Side-chain swaps in a minibinder against RelE

The target is the bacterial addiction module toxin RelE.

Target sequence: MIWKIKFTQHAEKQFSKLDKNIQKKILAYLKEMASKSNPRSKGKALSHNMKGLWRFRFGDYRMVCQLIDKELIVLVLKVGHRKNIYH

Starting minibinder sequence: QKFKEILYAVRLSDNSEFVIYMDNGKAKLGLIEASDKEIEKIYKKANYDGPPMEAPPGMSLAEVKADMEEVKAEFNAD

The two are predicted to dock like this:
Amino acid sequence: MIWKIKFTQHAEKQFSKLDKNIQKKILAYLKEMASKSNPRSKGKALSHNMKGLWRFRFGDYRMVCQLIDKELIVLVLKVGHRKNIYH
Amino acid sequence: QKFKEILYAVRLSDNSEFVIYMDNGKAKLGLIEASDKEIEKIYKKANYDGPPMEAPPGMSLAEVKADMEEVKAEFNAD
Repeated sequence: MIWKIKFTQHAEKQFSKLDKNIQKKILAYLKEMASKSNPRSKGKALSHNMKGLWRFRFGDYRMVCQLIDKELIVLVLKVGHRKNIYH
Repeated sequence: QKFKEILYAVRLSDNSEFVIYMDNGKAKLGLIEASDKEIEKIYKKANYDGPPMEAPPGMSLAEVKADMEEVKAEFNAD
């Protein structure tokens, strides 16, 4: 079973502002994660009591997702850039 | 309405809903105590199209609130 990837309106606005090459790479990452039988394997749970909210990282970017097991949906809630300290 | 953009929601066993919503660029925590029909109207106006997460049975209101405060911080961690 392959998980479907969806974005909330909030996350879509954030995602659309990213560089086009970054958008492509994030989508490829999410599609690979969604093809796994356990998409949680690369993420970190954001609540120890509520197991559906997860954070995933791609380079300097992070995505907060709600995993909806009954529907097999990865719902992207936020796309953000980590603080970037390069010299 | 107060909730102009809802980011995430958790439904409690008493059918109230904790929500994380945007207000002036900051994520905030709110509680909605309303009928299902009123909640649907609020979510539609707030552009919330995800299903709310169901809080596990047996979690207290205080435990759910504490978890939601941590999630709120994640939405503000930019």

All structures and binding changes described here are computational predictions, not observations.

Mutant 1. Given p.Tyr8Leu, p.Asp67Ser and p.Asp78Tyr, the model expects improved binding. On the binder's first strand, Leu8 covers target Leu53 and Leu77 as tyrosine did. Ser67, in the second helix, keeps the hydrogen bond to target Asn49 and the contact with Met50, but not the bond to Ser47. Terminal Tyr78 trades a salt bridge with target Lys78 for packing against Arg62 and Gly80. No swap can be credited individually; all three carry forward as the template.

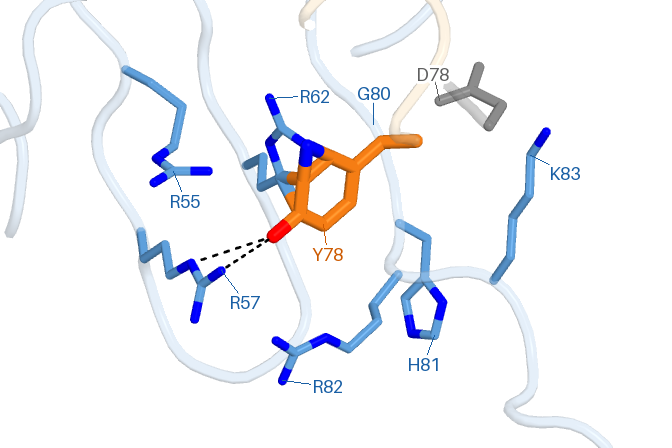
Close-up of p.Asp78Tyr near target Arg55, Arg62 and Gly80, with the old side chain gray, the new one orange and target residues blue. Here and below, any dashes link polar atoms that lie close in one sampled model; the text goes by what most predictions agree on, which may be fewer bonds.

Mutant 2. For the binder carrying p.Glu70Tyr, p.Glu74Leu and p.Tyr78Arg, predicted association is strongly disfavored relative to the template. The model cannot place this mutant reliably, so its contacts are unknown. In the template, helical Glu70 hydrogen-bonds to target Ser47, and Glu74 pairs with target Arg55. Removing both acids while adding arginine near target Arg62 plausibly suits this basic surface poorly.

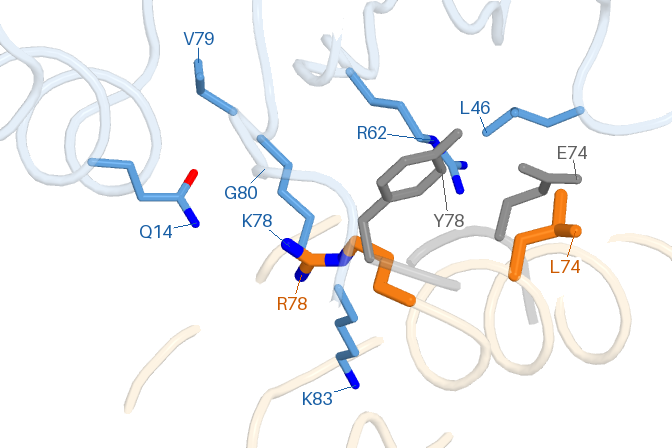
Mutant side chains from p.Tyr78Arg and p.Glu74Leu, laid onto the template's pose near target Leu46, Arg62 and Gly80.

Mutant 3. By the model's account, p.Met53Ser is a large loss for binding. The binder's Met53 reaches from a loop to target Met50, Gly52 and Leu53; with serine, no dependable pose emerges. A short, polar side chain probably cannot cover this largely nonpolar patch.

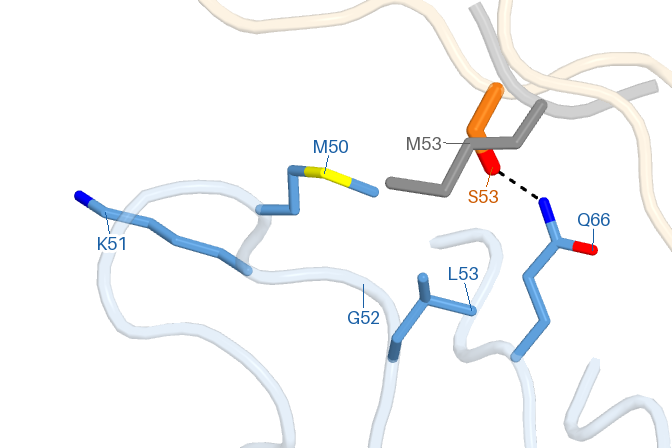
The p.Met53Ser site beside target Met50, Gly52, Leu53 and Gln66.

Mutant 4. Given p.Asp36Glu, expected binding is essentially unaltered. Neither acid makes lasting contact with the target from this position in the binder's first helix. Binder Asp49 gains a hydrogen bond to target Gln9 without evident benefit, and the template stays.

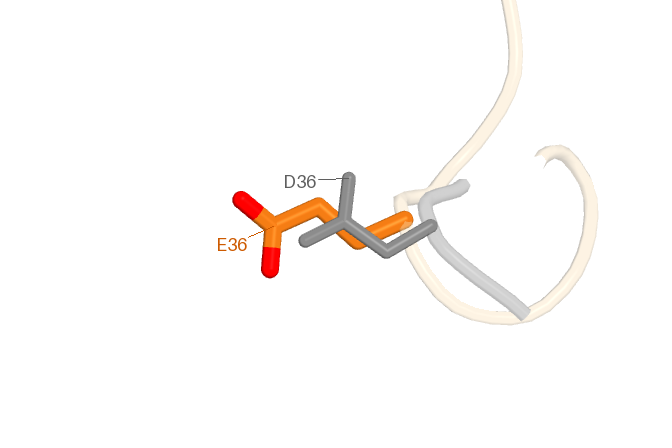
The p.Asp36Glu site, with no target residue close enough to draw.

Mutant 5. With p.Ser35Pro, predicted association is on par with the template. Proline restricts the backbone, but this loop position has no stable target contact before or after. Binder Met59 and Met68 newly touch target Met50, and the swap is not kept.

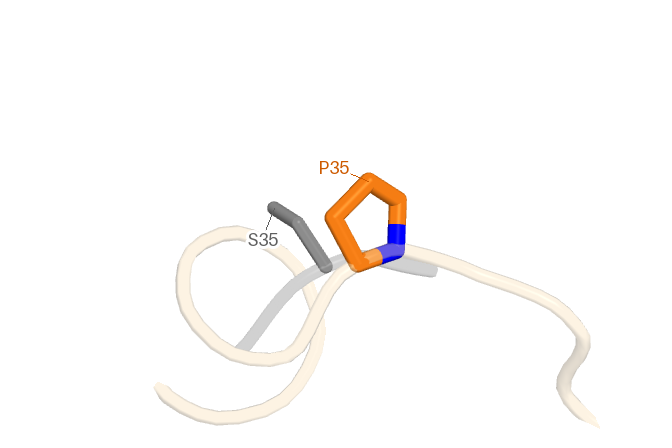
Close-up of p.Ser35Pro, too far from the target for any of its residues to appear.

Mutant 6. In the prediction, p.Glu5Gln, p.Met22Gln and p.Tyr78Glu together are neutral for binding. Binder Gln5 still rests on target His10 but loses the hydrogen bond, while position 22 only grazes that histidine in either form. Glu78 replaces tyrosine's packing with a salt bridge to target Lys78. Losses and gains may offset each other; the template is retained.

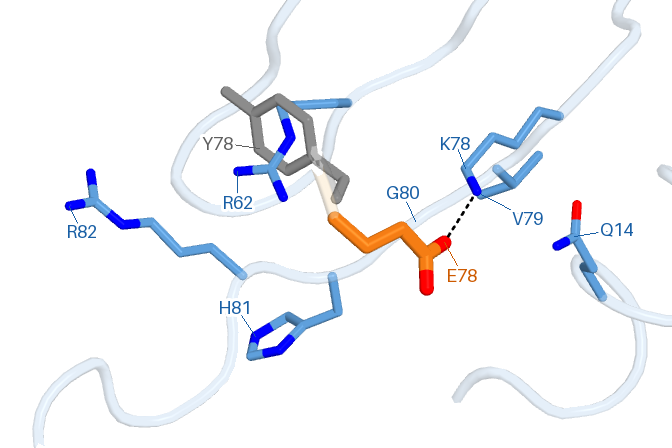
The p.Tyr78Glu site near target Arg62, Lys78 and Gly80.

Mutant 7. Given p.Asp49Thr, the model expects diminished binding. The binder's loop residue Asp49 lies against target Gln9 and hydrogen-bonds to its backbone, whereas threonine holds no persistent contact. A carboxylate is a good acceptor for a backbone amide, and the shorter, branched threonine apparently cannot stand in for it.

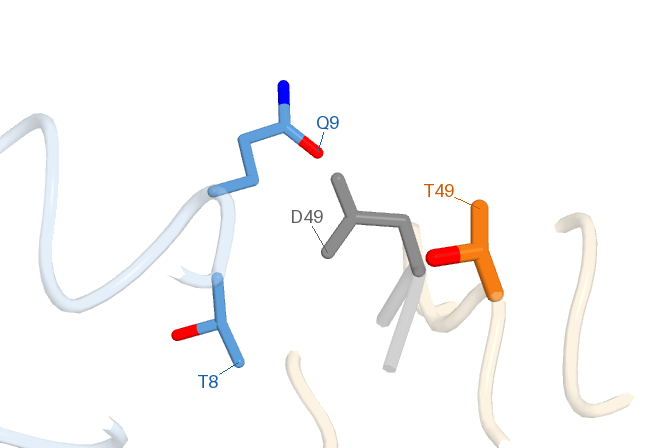
Close-up of p.Asp49Thr with target Thr8 and Gln9.

Mutant 8. For the binder carrying p.Leu8Lys, p.Gly50Ser and p.Ser67Ala, modelled association is strongly disfavored, and the pose is too uncertain to read. Lysine would bring charge to target Leu53 and Leu77, and alanine lacks the hydroxyl that bonds to target Asn49. Serine could also strain the loop at binder Gly50, which only brushes target Thr8 and Leu75. Any of these may contribute.

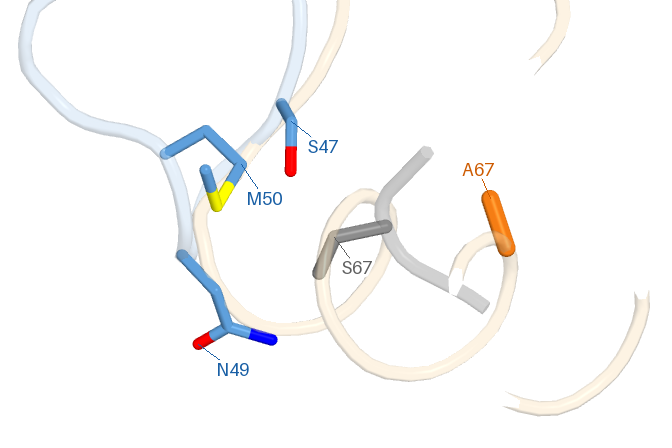
The p.Ser67Ala site, with the mutant laid onto the template's pose near target Ser47, Asn49 and Met50.

Mutant 9. As computed, p.Leu7Tyr, p.Leu8Phe and p.Glu74Leu are a loss for binding. The new rings keep the leucines' partners: target His10 for Tyr7, and Leu53 and Leu77 for Phe8. Leu74 still touches target Leu46 but cannot pair with Arg55, and binder Glu5 loses its hydrogen bond to His10. Lost polar contacts or added bulk on the strand could be responsible.

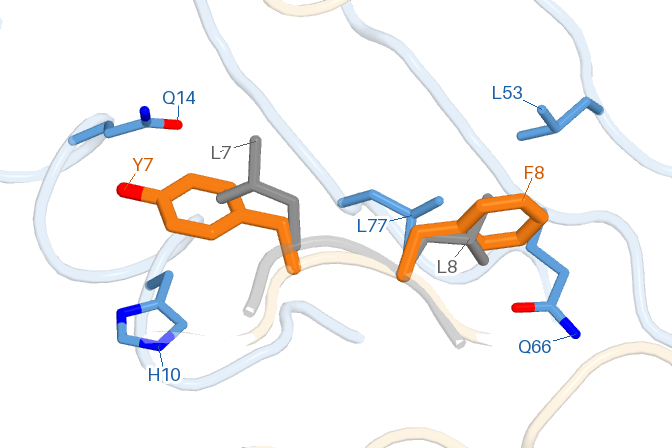
Close-up of p.Leu8Phe and p.Leu7Tyr with target His10, Leu53 and Leu77.

Mutant 10. Given p.Glu17Ala, the model expects greatly improved binding. Position 17, on the binder's second strand, has no regular target contact with either residue. Elsewhere, binder Asp49 gains packing on target Thr8, Met53 on Gln66, and Val71 on Met50. The effect may be indirect, through the binder's fold or charge, but the contacts do not explain its size. This mutant becomes the template.

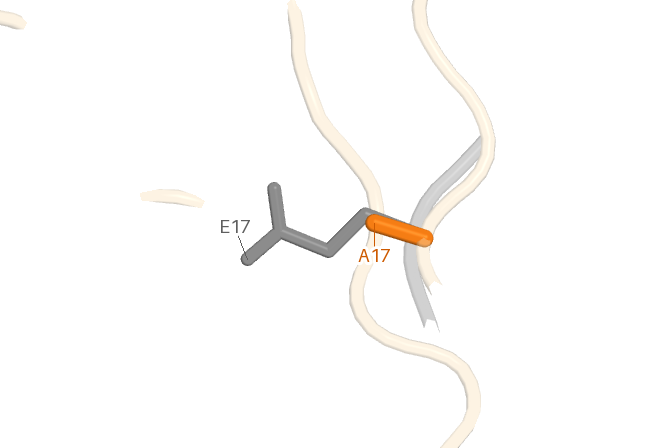
The p.Glu17Ala site, with no target residue within drawing distance.

Mutant 11. With p.Asp49Glu, predicted association falls far below that of the new template. Glutamate leaves target Thr8 and Gln9 for a salt bridge with Lys6. Binder Ala46 and Asn47 form new hydrogen bonds to the target backbone, but Leu8 loses target Leu77 and Pro51 loses Ile68. The extra methylene seems to shift the binder at the expense of nonpolar packing.

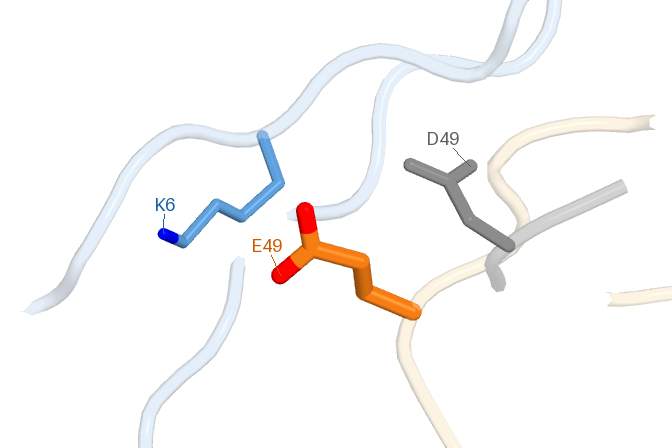
Close-up of p.Asp49Glu near target Lys6, with the old binder laid onto the new pose.

Mutant 12. On the model's reading, p.Leu8Phe alone is a large loss for binding. Phenylalanine still meets target Leu53 and Leu77, yet binder Asp49 parts from target Thr8 and Val71 from Met50, while Tyr78 gains a hydrogen bond to Arg62. The rigid ring may disturb the surrounding fit, consistent with mutant 9 and the replacement of tyrosine in mutant 1.

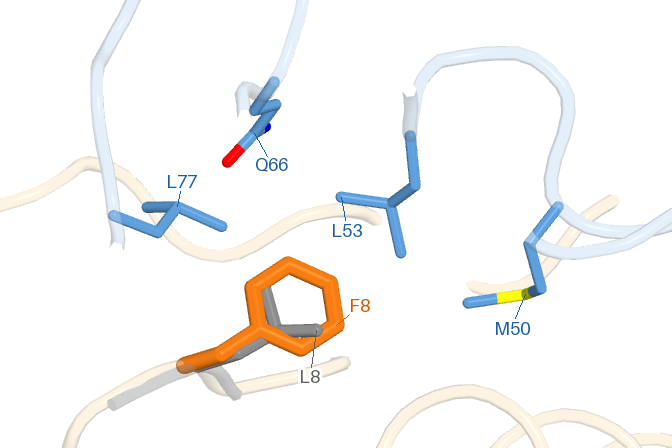
The p.Leu8Phe site among target Met50, Leu53, Gln66 and Leu77.

Mutant 13. Given p.Ile6Tyr, p.Val10Ile and p.Tyr78Asp, expected binding is greatly diminished. Binder position 6 remains without a consistent partner, and Ile10 sits on target Met50 as valine did. Asp78 scarcely reaches target Arg62, giving up tyrosine's packing there and on Gly80. Binder Asp49 also moves from target Thr8 and Gln9 to Lys6, echoing mutant 11. The responsible swap is not isolated.

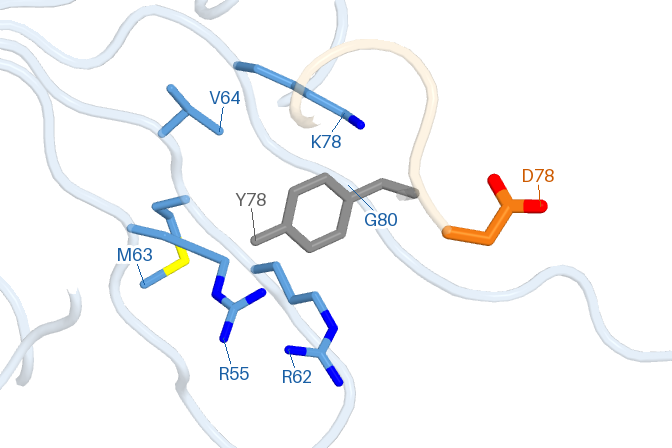
Close-up of p.Tyr78Asp near target Arg62, Lys78 and Gly80.

Mutant 14. For the binder carrying p.Leu8Ile, p.Asp49Asn and p.Phe75Leu, predicted association is strongly disfavored. Ile8 keeps target Leu53 and Leu77, but uncharged Asn49 lets go of target Thr8 and Gln9. In the binder's second helix, the smaller Leu75 retains target Val64 and Lys78, adding a backbone hydrogen bond to the latter, but misses Leu77. Both the loop and helix changes could contribute.

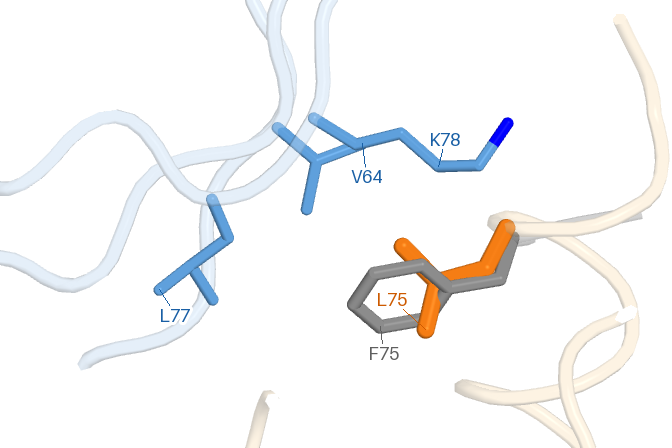
The p.Phe75Leu site beside target Val64, Leu77 and Lys78.

Mutant 15. By the model's estimate, p.Pro51Met, p.Val71Ile and p.Tyr78Gln are a loss for binding. Binder Met51 preserves proline's contacts with target Gln66 and Ile68, and Ile71 preserves valine's with Met50 and Leu53. Gln78 exchanges ring packing for a backbone hydrogen bond to target Arg62. Binder Leu8 loses target Leu77 and Ser67 its bond to Asn49, suggesting a looser overall fit.

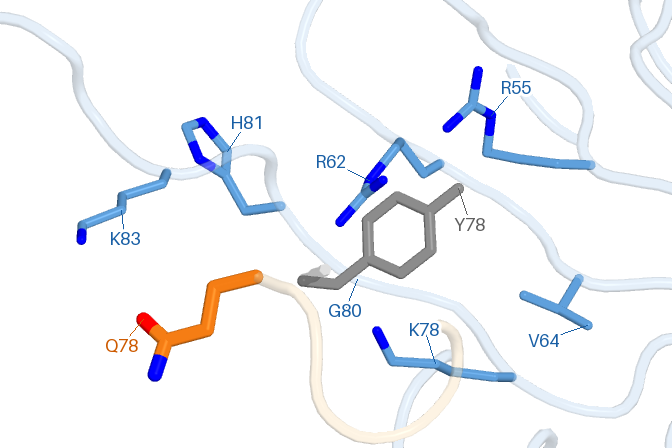
Close-up of p.Tyr78Gln near target Arg55, Arg62 and Gly80.

Mutant 16. Given p.Glu74His, the model expects essentially unaltered binding. In this template, Glu74 packs against target Leu46 without the earlier salt bridge, and histidine does the same, so the charge appears dispensable here. Binder Tyr78 gains a hydrogen bond to target Arg55 while Leu8 loses Leu77. The swap is not kept.

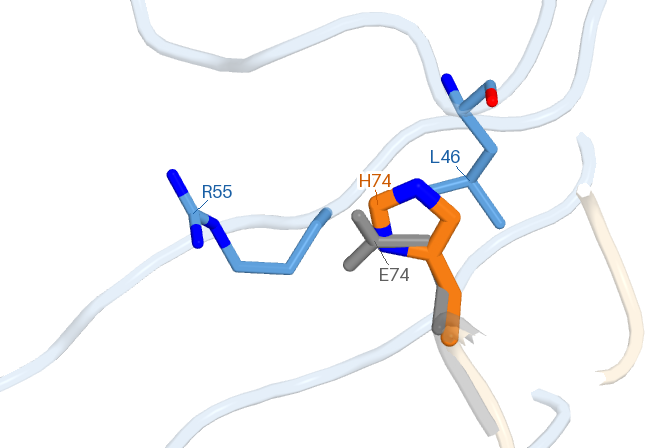
The p.Glu74His site with target Leu46 and Arg55.

The best design is mutant 10, carrying p.Tyr8Leu, p.Glu17Ala, p.Asp67Ser and p.Asp78Tyr. Its interface is confidently modelled, and it is predicted to bind far better than the start.

Final sequence: QKFKEILLAVRLSDNSAFVIYMDNGKAKLGLIEASDKEIEKIYKKANYDGPPMEAPPGMSLAEVKASMEEVKAEFNAY

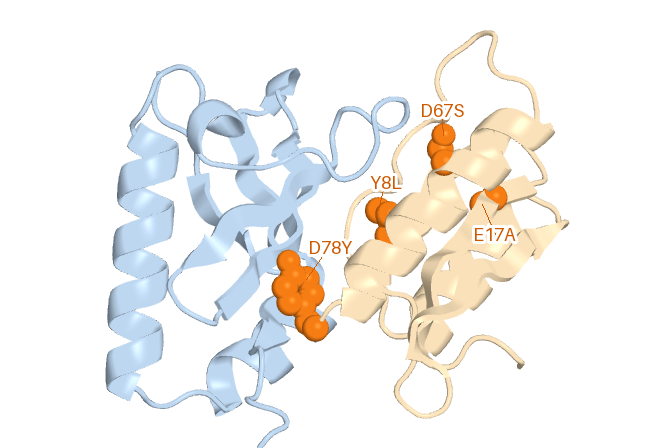
The final complex, with the target pale blue, the binder pale orange and side chains that differ from the start as orange spheres.

The predictions favor closely fitted nonpolar side chains over target Met50, Leu53, Val64 and Leu77. On the binder, that means leucine rather than phenylalanine at 8 and methionine rather than serine at 53, supported by Val10, Val71 and Phe75, which are not tested singly. They also favor aspartate at binder position 49, against target Thr8 and Gln9; both threonine and the longer glutamate fare worse.

The best design retains hydrogen bonds from binder Glu5, Ser67 and Glu70 to target His10, Asn49 and Ser47, respectively, and packs Tyr78 against target Arg62 and Gly80, although glutamate at 78 is tolerated in one combination. Position 74 accepts glutamate or histidine against target Leu46, and alanine is favored over glutamate at 17 despite making no lasting contact. The predictions argue against shrinking Met53, placing a ring at 8, or gaining a salt bridge at the cost of dislodging the Asp49 loop.